Client: The target is a zinc ribbon domain-containing protein from Bacteroidota.

Target sequence: MDSTGKQRARYVIEYFSNLMTATERLALRHIRSECKLAGVENQNLVNAYYKKGWLSTDPEVLALLNQGADQFMLNCAERILKEKPDEVFLNLCPRCGKLARTPQAKQCRFCGEDWH

Starting nanobody, numbered sequentially like the target: QVQLQESGGGLVQAGGSLRLSCAASGNIYRINLMGWYRQAPGKERELVAGIYRNGRTFYADSVKGRFTISRDNAKNTVYLQMNSLKPEDTAVYYCAVLGLGPGIDGENRFYWGQGTQVTVSS

The predicted pose of the binder on its target:
């Protein structure tokens, strides 16, 4: 069961990725590339990822990742919510306050409240 | 701590109008949803209308077309315009705000006003 903050971060990154900075988008791509390369021992493939820009050597990108992928996602979402709060739609249930799975949901899967 | 100051309730004849206001003040941390709820005697509190920070609104079926919610972000104030009032609208109306929890483990929190009575006579 993910925490409230992790669920919110995934929601923001999935549905409001247009509000990420260029550096944050590169950091997200870097994380996803590392996941794809987990367990891979082919250095030519790893080198190709750096050549394509799917992995980054940029110190600013790597600094965003110093505390790991989960902390990056939390920090990114919290920056967006702090700096652009009127551009994010957090589809919170008006009865229980929990975040719906998608921006389009009209009923709470936890308490059944309906807000169509 | 968040304080909610409600106003605008009272007694009206059926078919009349009232406008409720609710100003939020105090330690307003990451308010994301403001809304109006009501409770008639012997009934559970029910959702009437809400407005999210980005301006999206929702209404209970029983009030659609008659009630309009709006907000003034500069004043942290939400309004409920209630038209074509019916005796069934008689209730205590509560303003509420929903603030986002901090960090990874903070839960979202509702803050409630004291309520204002709306009475619609035949």
């Amino acid at each position: 069961m993910d925490s409230t903050g992790k669920q919110r971060a995934r929601y923001v990154i999935e549905y409001f990725s247009n509000l990420m900075t260029a550096t944050e988008r590169l950091a997200l791509r870097h994380i996803r590339s590392e996941c794809k390369l987990a367990g891979v021992e082919n250095q030519n493939l790893v080198n190709a990822y750096y050549k394509k820009g799917w992995l980054s050597t940029d110190p600013e990108v790597l600094a965003l990742l110093n505390q790991g992928a989960d902390q990056f996602m939390l920090n990114c979402a919290e920056r967006i919510l702090k700096e652009k709060p009127d551009e994010v739609f957090l589809n919170l249930c008006p009865r229980c306050g929990k975040l719906a799975r998608t921006p389009q949901a009209k009923q709470c899967r936890f308490c059944g409240e309906d807000w169509h | 701590q968040v304080q909610l100051q409600e106003s605008g309730g009272g007694l009206v004849q059926a078919g009349g109008s009232l406008r409720l206001s609710c100003a939020a003040s105090g330690n307003i941390y990451r308010i994301n949803l403001m809304g109006w709820y009501r409770q008639a005697p012997g009934k559970e509190r029910e959702l009437v209308a809400g407005i999210y920070r980005n301006g999206r609104t929702f209404y209970a079926d029983s009030v659609k077309g008659r009630f309009t919610i709006s907000r003034d972000n500069a004043k942290n104030t939400v309004y409920l315009q209630m038209n074509s009032l019916k005796p069934e609208d008689t209730a205590v109306y509560y303003c509420a705000v929903l603030g986002l929890g901090p960090g990874i483990d903070g839960e979202n929190r509702f803050y409630w006003g004291q309520g204002t009575q709306v009475t619609v006579s035949s």

Consultant: All the structures and binding effects here are predictions, not measurements.

Client: Does Y to L at position 52, with L to Y at position 100, impair the binder's hold on the target?

Consultant: Yes, predicted binding is severely impaired. In the starting binder, Y52 rests against target F89 and L92 and hydrogen-bonds to W115 and the L92 backbone, while L100 touches target L90. The mutant has no reliable placement, so its contacts are unknown.

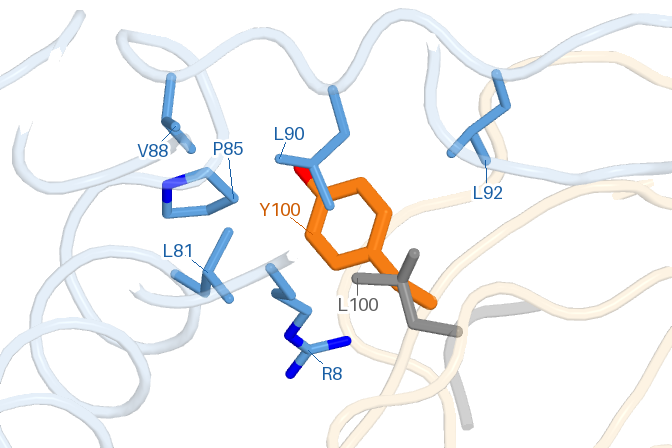
L to Y at position 100 near target V88, L90 and L92, with the old side chain gray, the new orange and the target blue. The close-ups each come from a single predicted structure, whose polar contacts are dashed; the text goes by what most predictions agree on, which may be fewer bonds.

Client: Say we engineer in L to V at position 98 and D to L at position 105. Gain, loss, or no real change?

Consultant: A predicted loss. In CDR3, the shorter V98 keeps target L92 but no longer reaches G97. L105 finds target L74, where aspartate only grazed S3, but that apparently does not compensate.

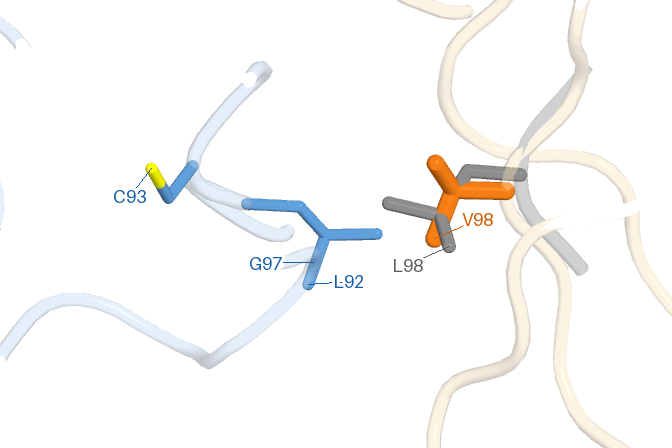
L to V at position 98, beside target L92, C93 and G97.

Client: Explain what R to D at position 53 and L to R at position 98 do to binding.

Consultant: They greatly impair it in the model. Position 53 loses target P85 and its salt bridge to D86, which an aspartate could repel. R98 hydrogen-bonds to the target's C96 backbone but gives up the hydrophobic contact with L92.

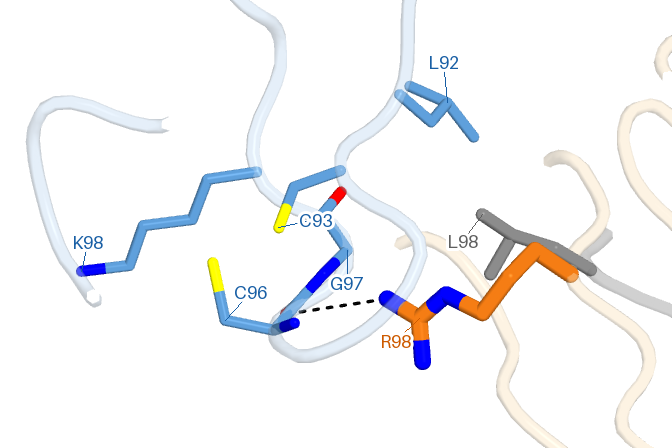
L to R at position 98, near target L92, C96 and G97.

Client: Compared with the current lead, does Y to H at position 52 plus D to T at position 105 improve binding?

Consultant: No, predicted binding declines sharply. H52 keeps target F89 but loses L92 and both of tyrosine's hydrogen bonds, perhaps because its smaller, more polar ring fills the site poorly. T105 only brushes target R8.

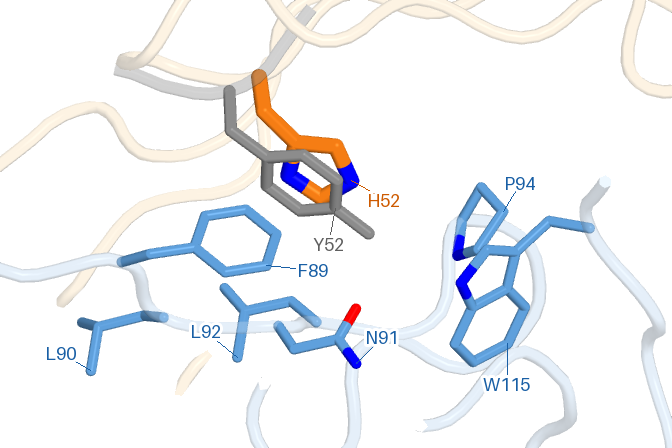
Y to H at position 52, among target F89, L92 and W115.

Client: Quick check on Y to F at position 52 with G to A at position 103: gain, loss, or wash?

Consultant: A predicted wash, so the starting design remains the current lead. F52 lies against target F89 and W115 without the hydrogen bonds, suggesting that the large ring matters more than its hydroxyl here. Binder G103 hardly touched the target, and alanine finds no lasting contact.

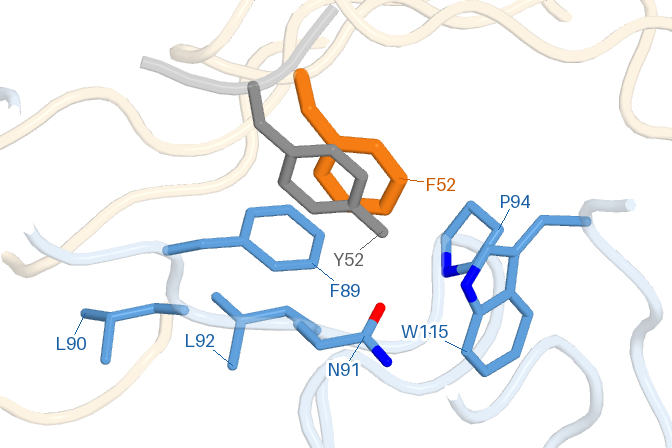
Y to F at position 52, among target F89, L92 and W115.

Client: Does R to V at position 56, with F to S at position 110, impair binding?

Consultant: Yes, it is predicted to. V56 still meets target F89, as arginine did. The likelier cost is in CDR3, where F110 covered the target loop from P94 to G97 and the small serine loses hold of it.

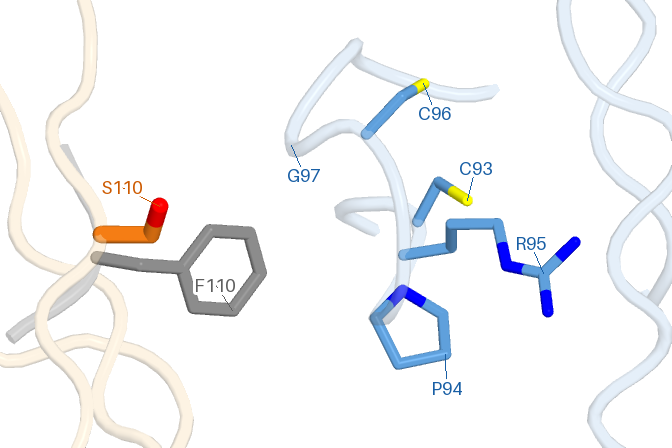
F to S at position 110, beside target P94, R95, C96 and G97.

Client: Say we make N to Y at position 54 and G to K at position 103. Gain, loss, or no real change?

Consultant: A large predicted loss. Y54 keeps target F89 and adds E87, so its contacts do not explain the drop. K103 puts a positive charge near target R8, which may be unfavorable, and binder G101 loses its backbone hydrogen bond to that arginine.

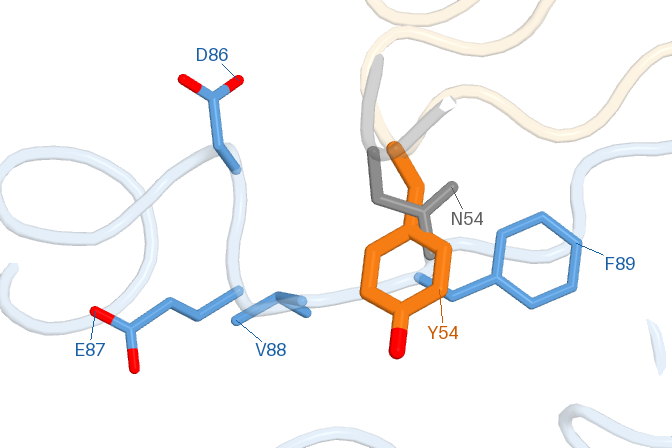
N to Y at position 54, near target E87 and F89.

Client: Explain the effect of G to Y at position 103 with F to L at position 110.

Consultant: Computed binding is badly impaired. Y103 finds no stable partner, and L110 loses the target's P94 to G97 loop. Hydrophobicity alone may not replace a broad, flat ring there.

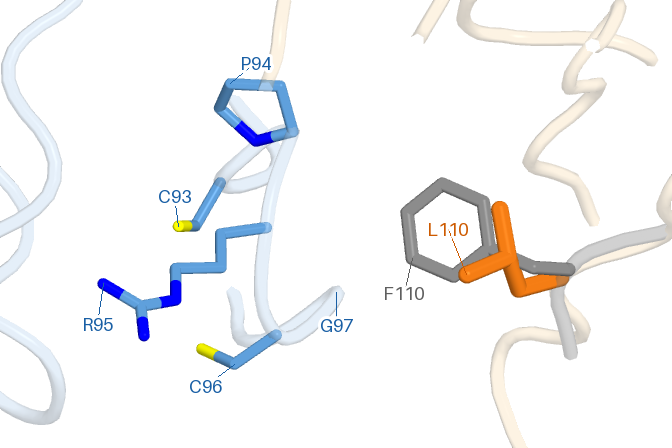
F to L at position 110, beside target P94, R95, C96 and G97.

Client: Does N to V at position 54 plus G to V at position 103 improve on the current lead?

Consultant: Yes, predicted binding improves, and this mutant becomes the current lead. In CDR2, V54 nestles along target D86 to F89, where asparagine met only F89. V103 reaches L74 and E78 on a target helix, although binder I104 loses several contacts. Compact hydrophobic side chains may fit both spots, but their contributions cannot be separated.

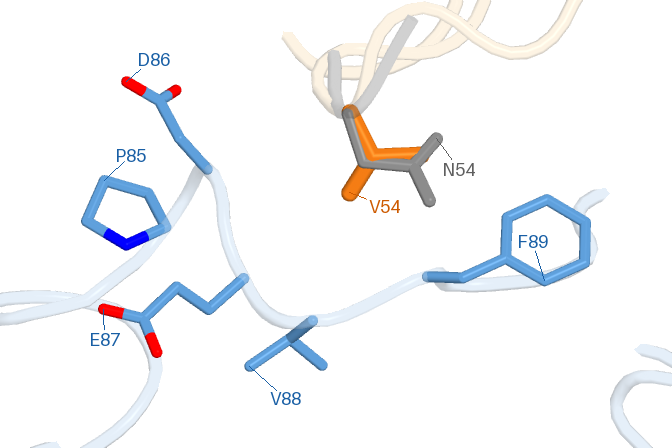
N to V at position 54, along target D86, E87, V88 and F89.

Client: Quick check on R to L at position 53 with G to S at position 101: gain, loss, or wash?

Consultant: A predicted gain, and both mutations carry forward into the current lead. L53 keeps target P85 without the salt bridge to D86, so nonpolar contact may suffice there. S101 gives up glycine's backbone hydrogen bond to target R8. Elsewhere, binder R30 gains target L81 and P85, and I104 gains G5, so the benefit may be indirect.

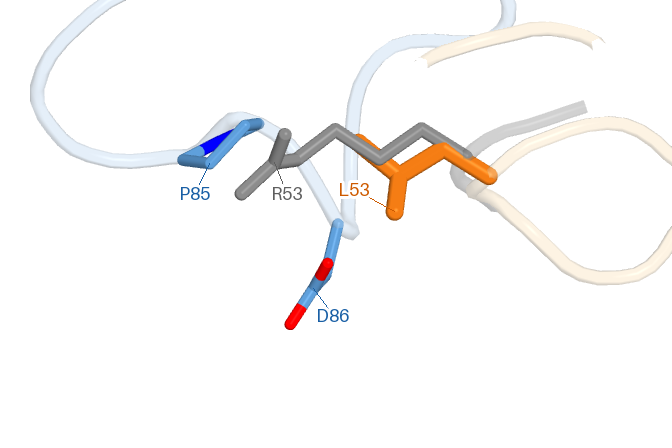
R to L at position 53, beside target P85 and D86.

Client: Does Y to D at position 52, with R to Y at position 56, impair binding?

Consultant: Yes, heavily in the prediction, which yields no dependable arrangement of the complex. Both original residues lean on target F89, and Y52 also meets N91, L92 and W115. A short, charged aspartate probably suits that largely hydrophobic site poorly.

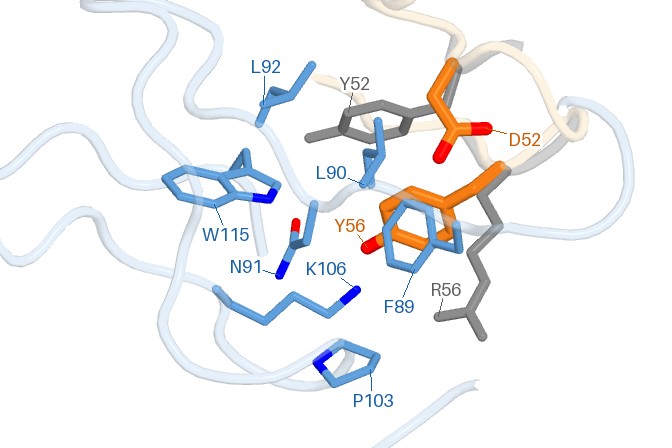
Y to D at position 52 and R to Y at position 56, overlaid on the earlier design's pose near target F89, L92 and W115.

Client: Say we introduce Y to V at position 52 and V to Y at position 54. Gain, loss, or no real change?

Consultant: A large predicted loss, again without a trustworthy pose. The swap removes the ring beside target F89 and L92 and puts bulk where valine fitted along D86, V88 and F89. Either mutation could be responsible.

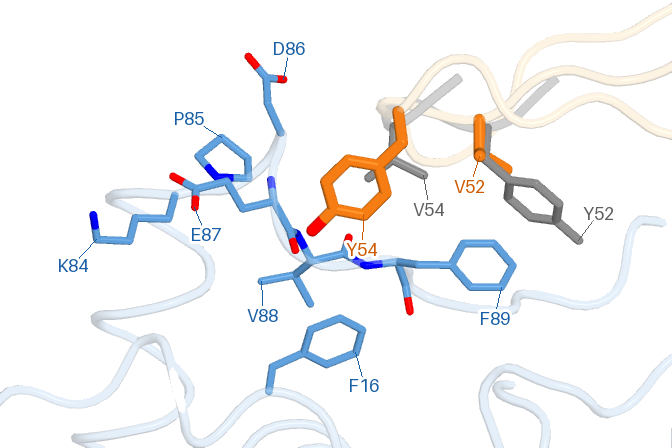
Y to V at position 52 and V to Y at position 54, overlaid on the earlier design's pose near target D86, V88 and F89.

Client: Explain what Y to F at position 52 and F to I at position 58 do.

Consultant: They strongly impair predicted binding. F52 retains target F89, N91 and L92 but loses its hydrogen bonds, and I58 still touches target P94 and W115. F52 was tolerated earlier, which casts suspicion on losing the ring at 58, though that was a different background.

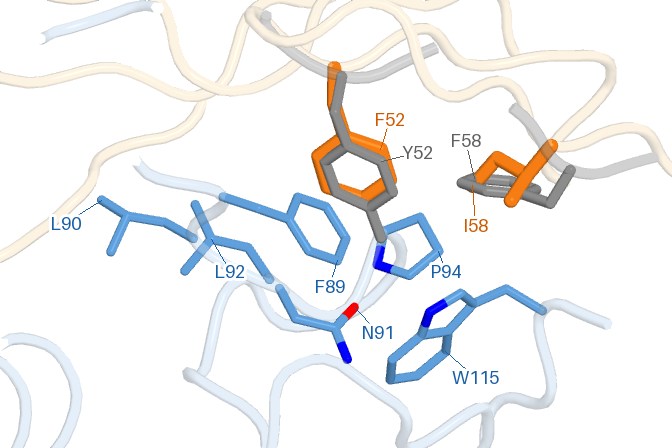
Y to F at position 52 and F to I at position 58, around target F89, L92, P94 and W115.

Client: Against the current lead, does P to V at position 102 plus F to L at position 110 improve binding?

Consultant: No, predicted binding declines. Of the target loop that F110 covered, L110 holds only R95. P102 merely skimmed target E78, but replacing it may loosen CDR3, and binder I104 loses its backbone hydrogen bond to target R8.

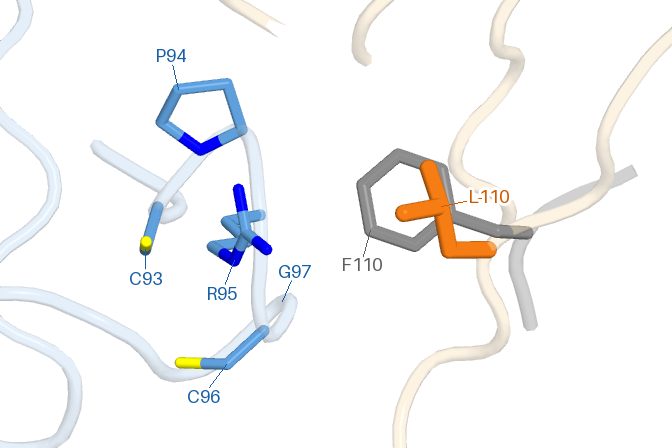
F to L at position 110, beside target P94, R95, C96 and G97.

Client: Quick check on D to K at position 105 with F to N at position 110: gain, loss, or wash?

Consultant: A large predicted loss, and the binder shifts on the target. K105 loses aspartate's hydrogen bond to the target's G5 backbone. N110 hydrogen-bonds to the target's C96 backbone, probably a poor trade for the ring's coverage of that loop.

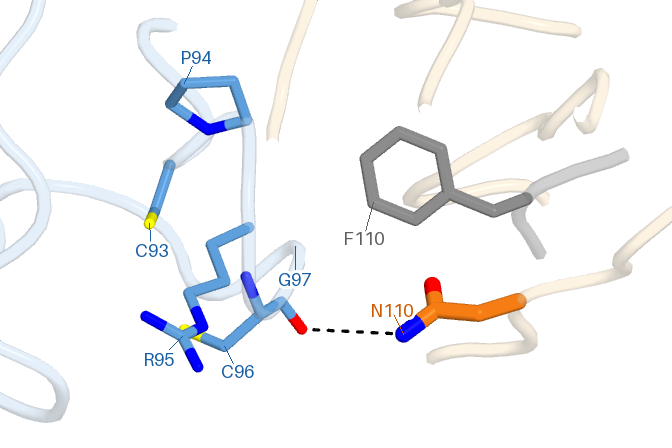
F to N at position 110, beside target P94, R95, C96 and G97.

Client: Does N to Y at position 32, with F to Y at position 58, impair binding?

Consultant: Yes, greatly, according to the model. In CDR1, Y32 keeps target L92, adds L90 and hydrogen-bonds to the V88 and L90 backbones. Y58 retains target P94 and W115. These contacts do not account for the decline.

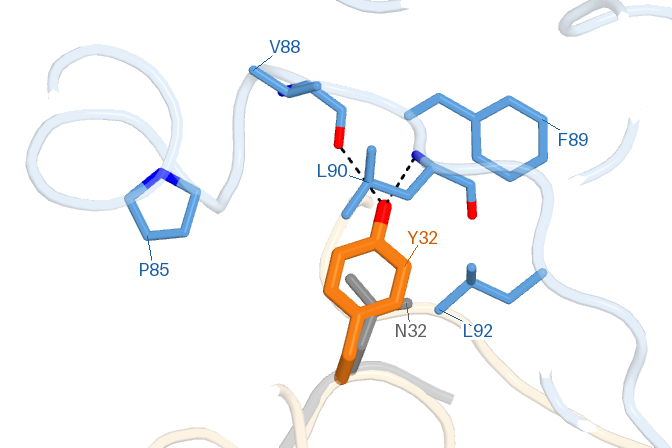
N to Y at position 32, near target V88, L90 and L92.

Client: Say we make Y to F at position 29 and D to T at position 105. Gain, loss, or no real change?

Consultant: No real change is predicted, so the current lead stays. Either ring at 29 only grazes target K82. T105 gives up the hydrogen bond to target G5, suggesting that this bond is dispensable.

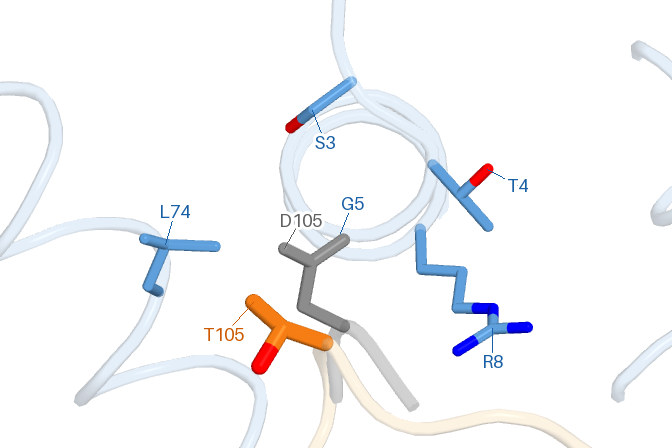
D to T at position 105, near target G5, R8 and L74.

Client: Explain the effect of R to T at position 56 with P to A at position 102.

Consultant: Predicted binding is much weaker. T56 loses target F89, and A102 loses proline's faint touch on target E78. Binder I104 also comes away from target G5, R8 and A9, perhaps because CDR3 is less rigid without the proline.

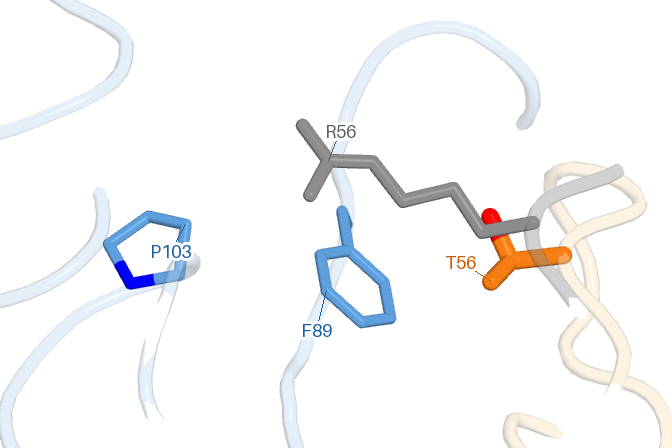
R to T at position 56, near target F89 and P103.

Client: Which design is best overall?

Consultant: The current lead, predicted to bind far better than the start. It carries R to L at position 53, N to V at position 54, G to S at position 101 and G to V at position 103.

Final sequence: QVQLQESGGGLVQAGGSLRLSCAASGNIYRINLMGWYRQAPGKERELVAGIYLVGRTFYADSVKGRFTISRDNAKNTVYLQMNSLKPEDTAVYYCAVLGLSPVIDGENRFYWGQGTQVTVSS

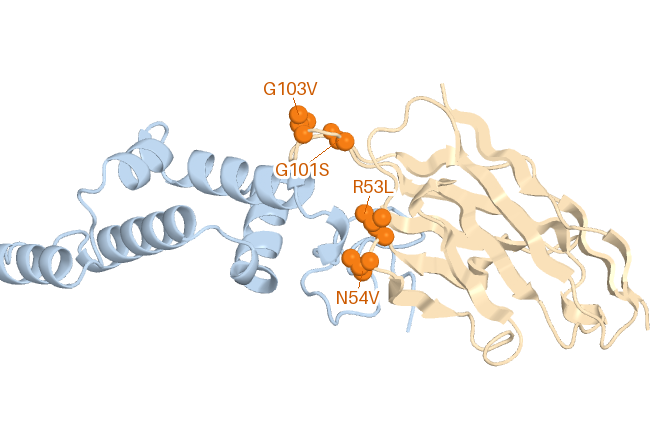
The whole final complex, with the target pale blue, the binder pale orange and side chains that differ from the start as orange spheres.

Client: What does this target want from a binder?

Consultant: The predictions favor large aromatic rings over its loops: binder Y52 against target F89, L92 and W115, F58 against P94 and W115, and F110 across P94 to G97. Aliphatic side chains fit around them, with binder L53 on target P85, V54 along D86 to F89, and L98 on L92 and G97. Binder R56 also leans on target F89, while I104 lies against the target's helices, including R8, L74 and L81.

The predictions disfavor mutants that replace those rings with smaller or more polar side chains, put tyrosine at 32 or 54, add lysine at 103 or 105, or remove P102. Because mutations come in pairs, each preference is an inference, but close nonpolar packing appears to count for more than extra hydrogen bonds.